# Mutating a minibinder against an Oenococcus oeni DUF3892 protein

The starting design was a helical minibinder of 85 residues, modelled against a DUF3892 domain-containing protein from Oenococcus oeni.

Target: MIYATAVKMQSGRAYSHDVLAIDSIQLKYSNGDISWSKKEDIYNHLLIYPKSIKVNISPYPDLIPEHDGFTKYVKSQPDRTGDDKLLSLQGGPNNR

Starting binder: GNEENLSDEEVVMKKRPDLFRVPDGDEDALVRALVELFRDRLGLDVSEEEVREVVKGVDINDLKGKVEAFRILLRRAREERRRAQ

Co-folded model of the target and the binder:
């Protein structure tokens, strides 16, 4: 199972609360290897292998590929409170 | 790390993100990328002729066609390995 462990925001968007502002996501593989991947590459991967990547914050929601007509990106599967656990990997003000 | 324990989907995510960056409609680039992936990273023996045949049979002007070509080749290569046993 691949886990998302951190996010890197696009230049000049360090305080954004929008998943669209994510540049890259750090992935941890089942063998313990860690590397950064561009959000567009993760989007494409999830079209091939749905539910293959989870956010490394309880309750470990799946990453979901999304397309807004302009941008390929990812979000976490929403929980009951509407929290986006992917943005919570920043450790910033978007922890609600 | 111990990459031998990675699943095929993990290998693809880790080593082949560029498959999806091949320019749309560029048959030669896609063939080259697929041959490299299968031989060098997945350890599956495919011929350039076989790869080109499959690529010609799909719509390489969008992502779905490129993904379909990959899935066809993967299924064939795994089947051939089973028959050789």

The binder laid its first helix across a site formed by target strands, including I2, L27 and Y29, and a target helix carrying D41 to I48. Its N-terminal loop ran beside target N31 and D33, while its fourth helix reached target L47 and I48. All structures and outcomes here are a model's predictions, plausible but untested by experiment. Mutated positions always belong to the binder, and each design was made from, and compared with, the best design so far.

## E to L at position 3 and N to H at position 5

In the N-terminal loop, E3 sat near the like charge of target D33, and N5 grazed target S30. Replacing both left predicted binding essentially unchanged, so the starting design was kept. L3 found no lasting contact, and H5 only brushed target S30 and N31. Removing the apparent repulsion brought no net gain, perhaps because a loop can move away from it.

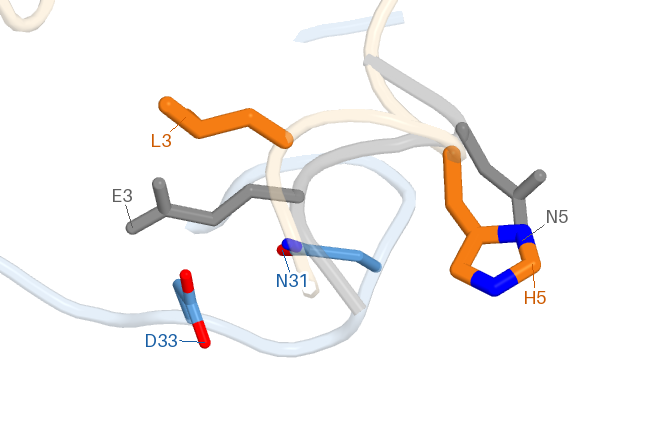
E to L at position 3 and N to H at position 5 near target N31 and D33, with old side chains gray, new ones orange and target residues blue. These views use one predicted model apiece and draw its polar contacts as dashes; a bond that most other predictions lack is treated as absent in the text.

## M to E at position 13

M13, on the first helix, nestled among target I2, L27, Y29, D41, I42 and H45. Glutamate here was predicted to impair binding severely, and the model could no longer place the binder reliably. Burying a carboxylate in a largely hydrophobic pocket, beside the acidic target D41, was probably too costly.

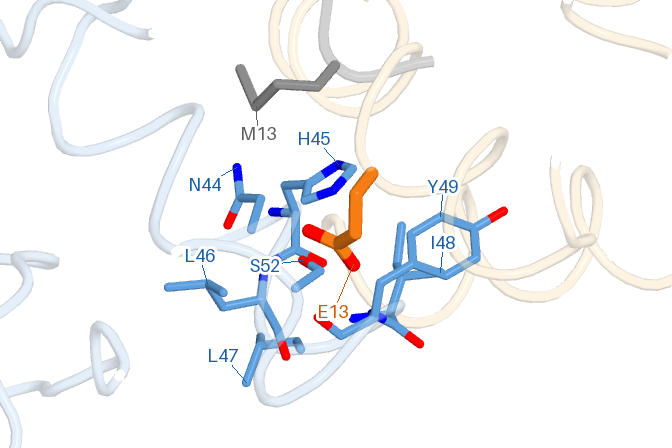
M to E at position 13, overlaid on the earlier pose, with target residues N44 to Y49 and S52.

## G to S at position 1 and E to I at position 9

G1 made a backbone hydrogen bond to target D33, and E9, in the first helix, leaned against target Y49. This design was a far poorer predicted binder, with no dependable pose. Branched isoleucine may have fitted badly beside the tyrosine, but serine's share could not be separated out.

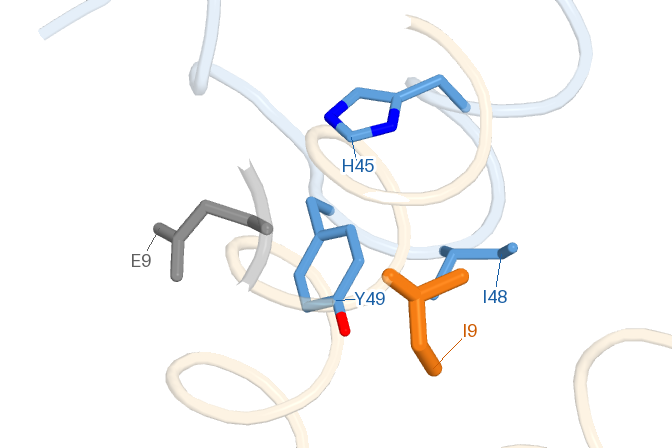
E to I at position 9, overlaid on the earlier pose, with target H45, I48 and Y49.

## D to E at position 8 and P to A at position 17

Both positions lay in the first helix, where D8 had no stable target contact and P17 rested against target D41. Together the mutations were predicted to improve binding, and both were carried forward.

E8 remained free and A17 only grazed target D41, but their neighbours shifted. Binder R16 settled against target D41 and N44, and binder E9 hydrogen-bonded to target S52, although binder R21 lost its salt bridge to target D41. Alanine and glutamate both favor helices more than the residues they replaced, so a more regular helix was a plausible cause.

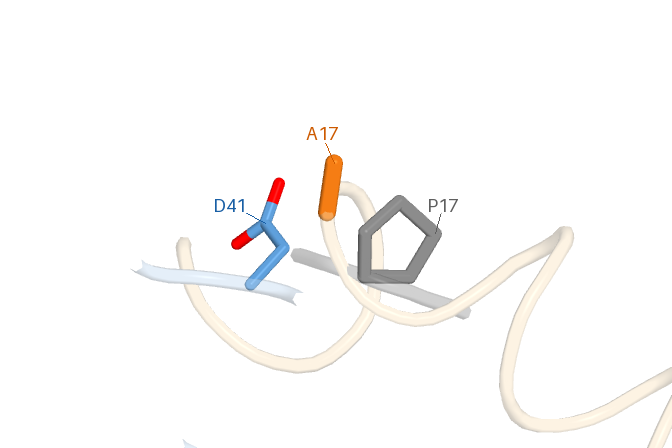
P to A at position 17 beside target D41.

## A to E at position 33 and L to I at position 37

Binder A33 and L37 belonged to the second helix, away from the target. The pair made no appreciable difference to predicted binding and was not kept. Neither new side chain reached the target, and the contacts gained and lost along the first helix apparently balanced out.

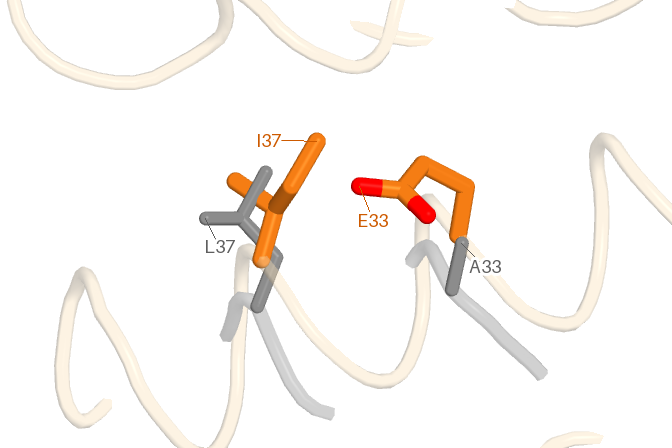
A to E at position 33 and L to I at position 37, with no target residue near enough to show.

## V to A at position 12 and L to N at position 63

V12 lay against target H45 and Y49, while L63, on the fourth helix, met target N44. The substitutions were predicted to diminish binding. Both new residues kept only glancing contact, and hydrogen bonds to target S52 and H45 disappeared nearby. Lost nonpolar packing at either position could have been responsible.

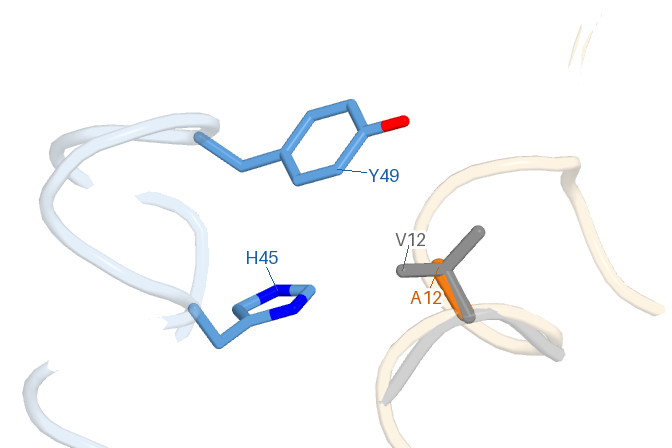
V to A at position 12 with target H45 and Y49.

## E to M at position 9 and R to K at position 16

E9 touched target Y49 and hydrogen-bonded to S52. R16 lay along target D41, N44 and H45, hydrogen-bonding to the histidine. The result was a poorer predicted binder. M9 spread across target I2, H45, Y49 and S52, but K16 let go of the target. Lysine preserves the charge without arginine's broad, flat guanidinium group, whose loss may have outweighed any extra packing.

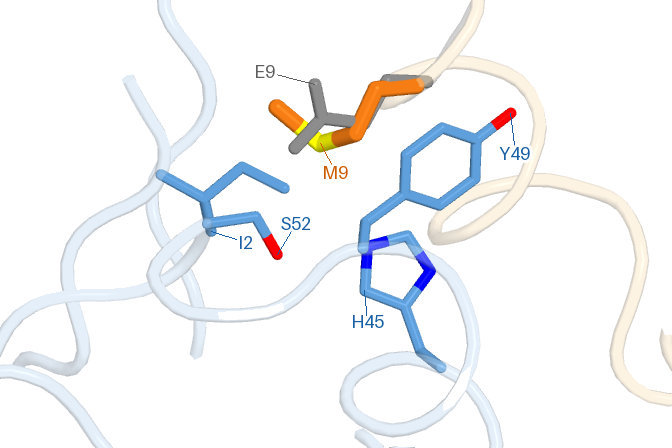
E to M at position 9 with target I2, H45, Y49 and S52.

## M to W at position 13

M13 still occupied the pocket between the target's strands and helix. Tryptophan was predicted to diminish binding sharply, leaving the binder's placement uncertain. Hydrophobicity alone seemed insufficient: the rigid indole was probably too large for a space that suited a flexible chain.

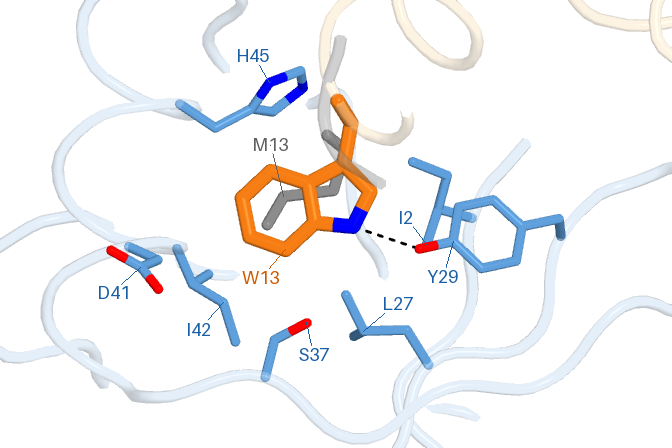
M to W at position 13 among target I2, L27, Y29, S37, D41, I42 and H45.

## F to Y at position 20

F20, farther along the first helix, contacted target E40 and N44. Adding a hydroxyl was predicted to impair binding. Y20 moved toward target H45 and hydrogen-bonded to it, while binder R16 lost its packing with target D41 and N44. The tyrosine may have displaced the arginine, though other contacts shifted too.

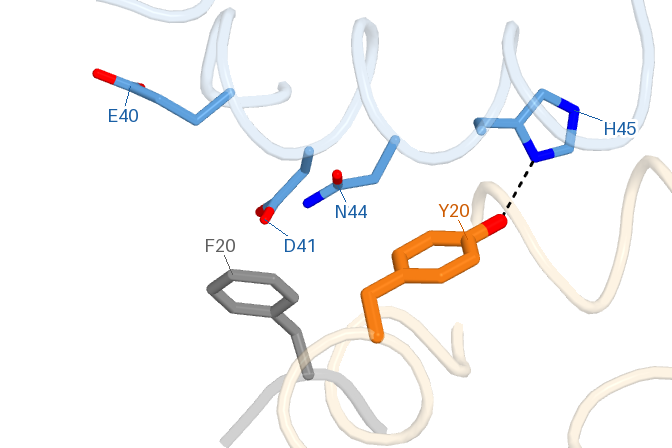
F to Y at position 20 with target E40, D41, N44 and H45.

## L to E at position 6

L6, in the loop just before the first helix, rested on target N31. With glutamate there, the design was a much poorer predicted binder and had no well-defined pose. The mutation likely removed useful nonpolar cover and added another negative charge near binder E10 and target D33.

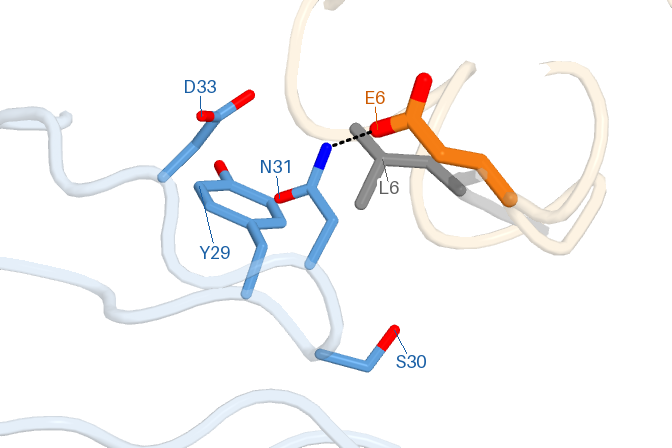
L to E at position 6 with target Y29, S30, N31 and D33.

## M to F at position 13

Phenylalanine offered a smaller ring than tryptophan for the pocket that M13 filled around target L27 and Y29. It was predicted to impair binding drastically, and no trustworthy pose emerged. The pocket apparently needed methionine's slender shape as well as its nonpolar character.

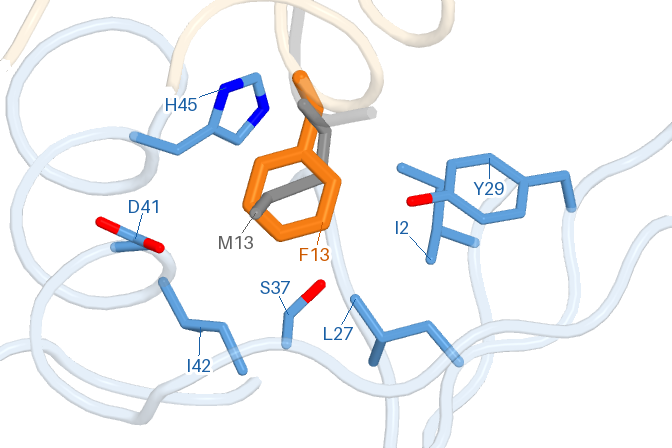
M to F at position 13 among target I2, L27, Y29, S37, D41, I42 and H45.

## E to T at position 3 and E to F at position 9

E3 now just skimmed target N31, and E9 contacted target Y49 and S52. A far poorer predicted binder resulted, which the model could not dock with confidence. Given how little position 3 touched, crowding by the phenylalanine was the likelier cause, though it was not tested alone.

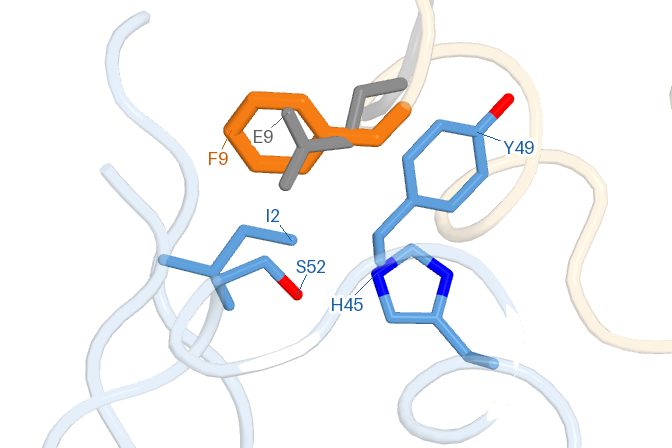
E to F at position 9 with target I2, H45, Y49 and S52.

## E to P at position 3 and E to D at position 9

The same glutamates, beside target N31 and target Y49 and S52 respectively, were changed again. This combination was predicted to diminish binding. D9 still touched target Y49 but lost the bond to S52. P3 brushed target N31, while binder N2 lost its backbone hydrogen bond to that residue. Proline may have distorted the loop, or aspartate may have weakened the helix.

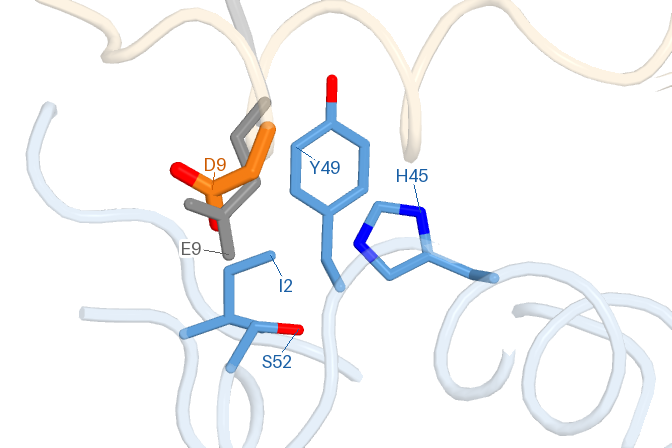
E to D at position 9 with target I2, H45, Y49 and S52.

## V to A at position 12 and M to A at position 13

V12 covered target H45 and Y49, next to M13 in its pocket. Trimming both was predicted to impair binding greatly, and the pose became unreliable. Alanine at position 12 had appeared earlier with a milder penalty, so emptying the pocket probably did much of the damage.

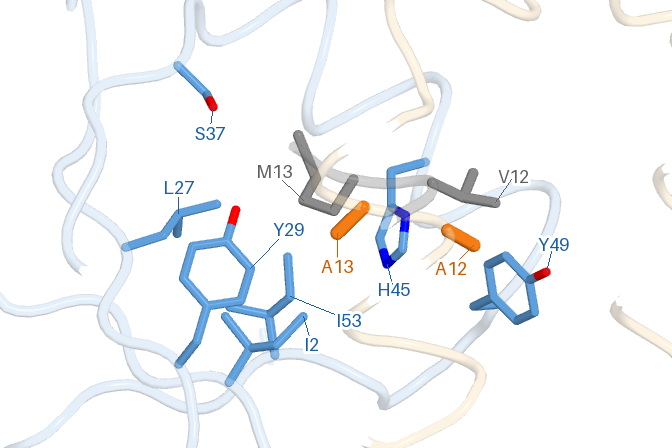
V to A at position 12 and M to A at position 13 with target I2, L27, Y29, S37, H45, Y49 and I53.

## N to H at position 5 and F to H at position 20

N5 lightly touched target S30 and N31, and F20 lay against target E40 and N44. The histidines were predicted to boost binding substantially, and this became the best design so far.

H5 had no persistent contact and H20 merely grazed target D41. Elsewhere, binder E8 now packed against target Y49 and hydrogen-bonded to it, while the bonds to target S52 and H45 were lost. A smaller, more polar ring beside the target's acidic residues may have let the helix reseat. H5 had appeared in a neutral design before, but neither mutation was isolated, and the contacts did not explain so large a gain.

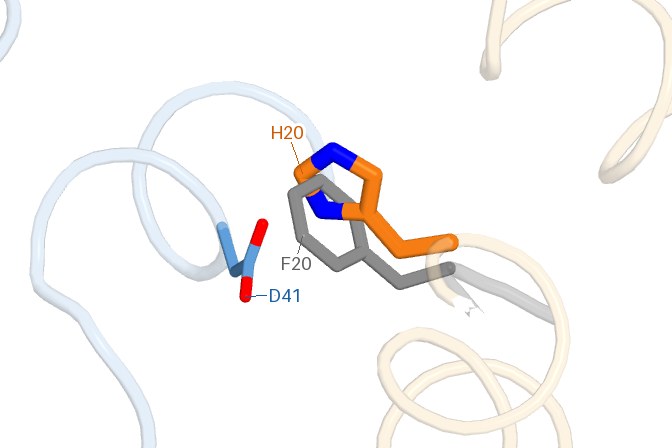
F to H at position 20 near target D41, with the old binder overlaid on the new pose.

## E to A at position 9

E9 still touched target Y49 and S52, though without its hydrogen bond. Alanine gave a better predicted binder and was retained. A9 kept the contact with target Y49, while binder M13 slipped off target I42. A methyl group probably supplied enough packing, favored the helix and avoided partly burying a charge.

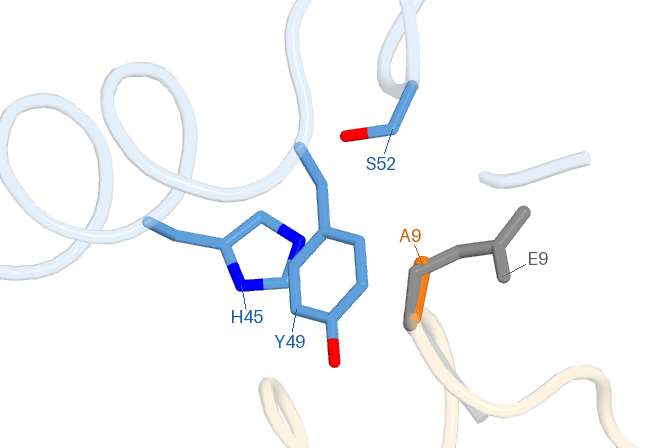
E to A at position 9 with target H45, Y49 and S52.

## K to V at position 14 and R to N at position 16

K14 lay along target Y29 and formed a salt bridge with D33, while R16 rested on target N44 and H45. Replacing both was predicted to diminish binding heavily. V14 kept the tyrosine contact but lost the salt bridge, and N16 turned to target D41, hydrogen-bonding to its backbone. Removing positive charges near acidic target residues probably hurt, as may the poorer helix propensity of both replacements.

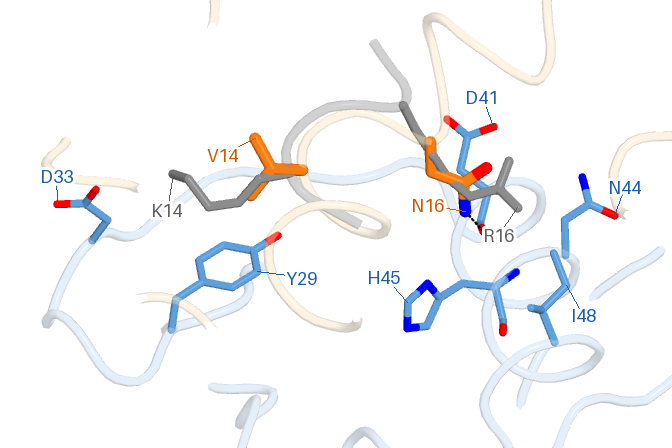
K to V at position 14 and R to N at position 16 with target Y29, D33, D41, N44, H45 and I48.

## G to N at position 1 and R to W at position 71

G1 retained its backbone bond to target D33. R71, on the fourth helix, lay over target I48 and Y49 and hydrogen-bonded to the tyrosine. The design was a much poorer predicted binder. W71 shifted onto target N44, H45 and I48, abandoning Y49, and the binder's first two residues lost their backbone bonds to the target. Extra hydrophobic contact apparently could not make up for the polar links lost at both ends.

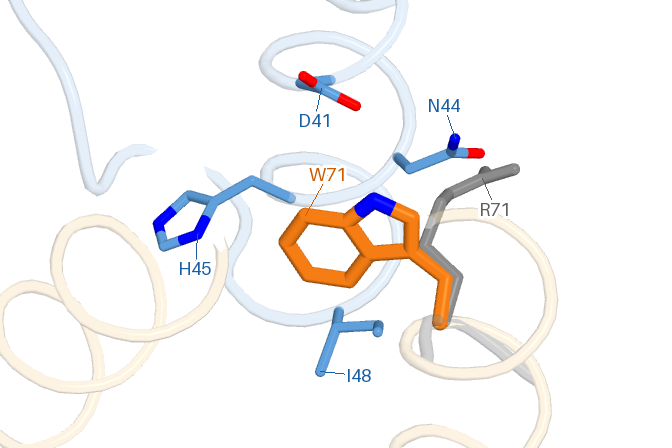
R to W at position 71 with target D41, N44, H45 and I48, the old binder overlaid on the new pose.

## What this target wants from a binder

The best design overall combined N to H at position 5, D to E at position 8, E to A at position 9, P to A at position 17 and F to H at position 20. It was a far better predicted binder than the start, with a confidently modelled interface.

Final binder: GNEEHLSEAEVVMKKRADLHRVPDGDEDALVRALVELFRDRLGLDVSEEEVREVVKGVDINDLKGKVEAFRILLRRAREERRRAQ

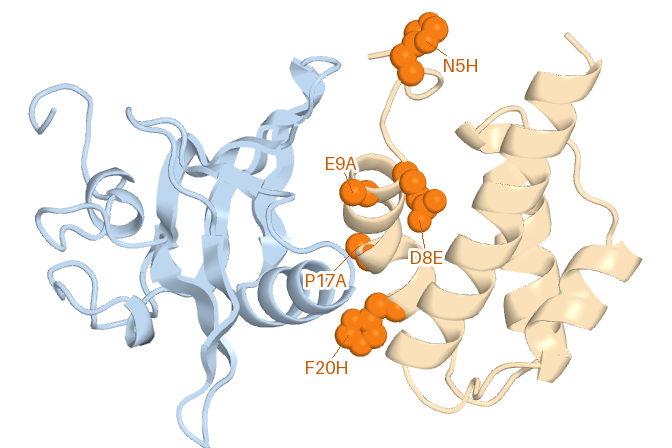
The final complex, with the target pale blue, the binder pale orange and side chains that differ from the start as orange spheres.

The predictions favored methionine at binder position 13, in the pocket lined by target I2, L27, Y29 and H45, and leucine at position 6 against target N31. Around target Y49 they favored alanine at position 9 and valine at 12, with binder E8 and R71 supplying hydrogen bonds. Binder K14 paired with target D33, and binder R16 covered target N44 and H45. Binder G1, N2 and E10 held the target's S30 to D33 stretch through hydrogen bonds, although E10 and N2 were never varied. At the edge, the best designs carried alanine at position 17 and histidine at 20. Support for most of these choices came from paired mutations and was less certain than for positions 6, 9 and 13.

The predictions argued against charged or aromatic residues at position 13, an acid at 6 and tyrosine at 20. More tentatively, they disfavored shrinking positions 12 and 13, bulk at 9, and replacing the basic residues at 14, 16 and 71.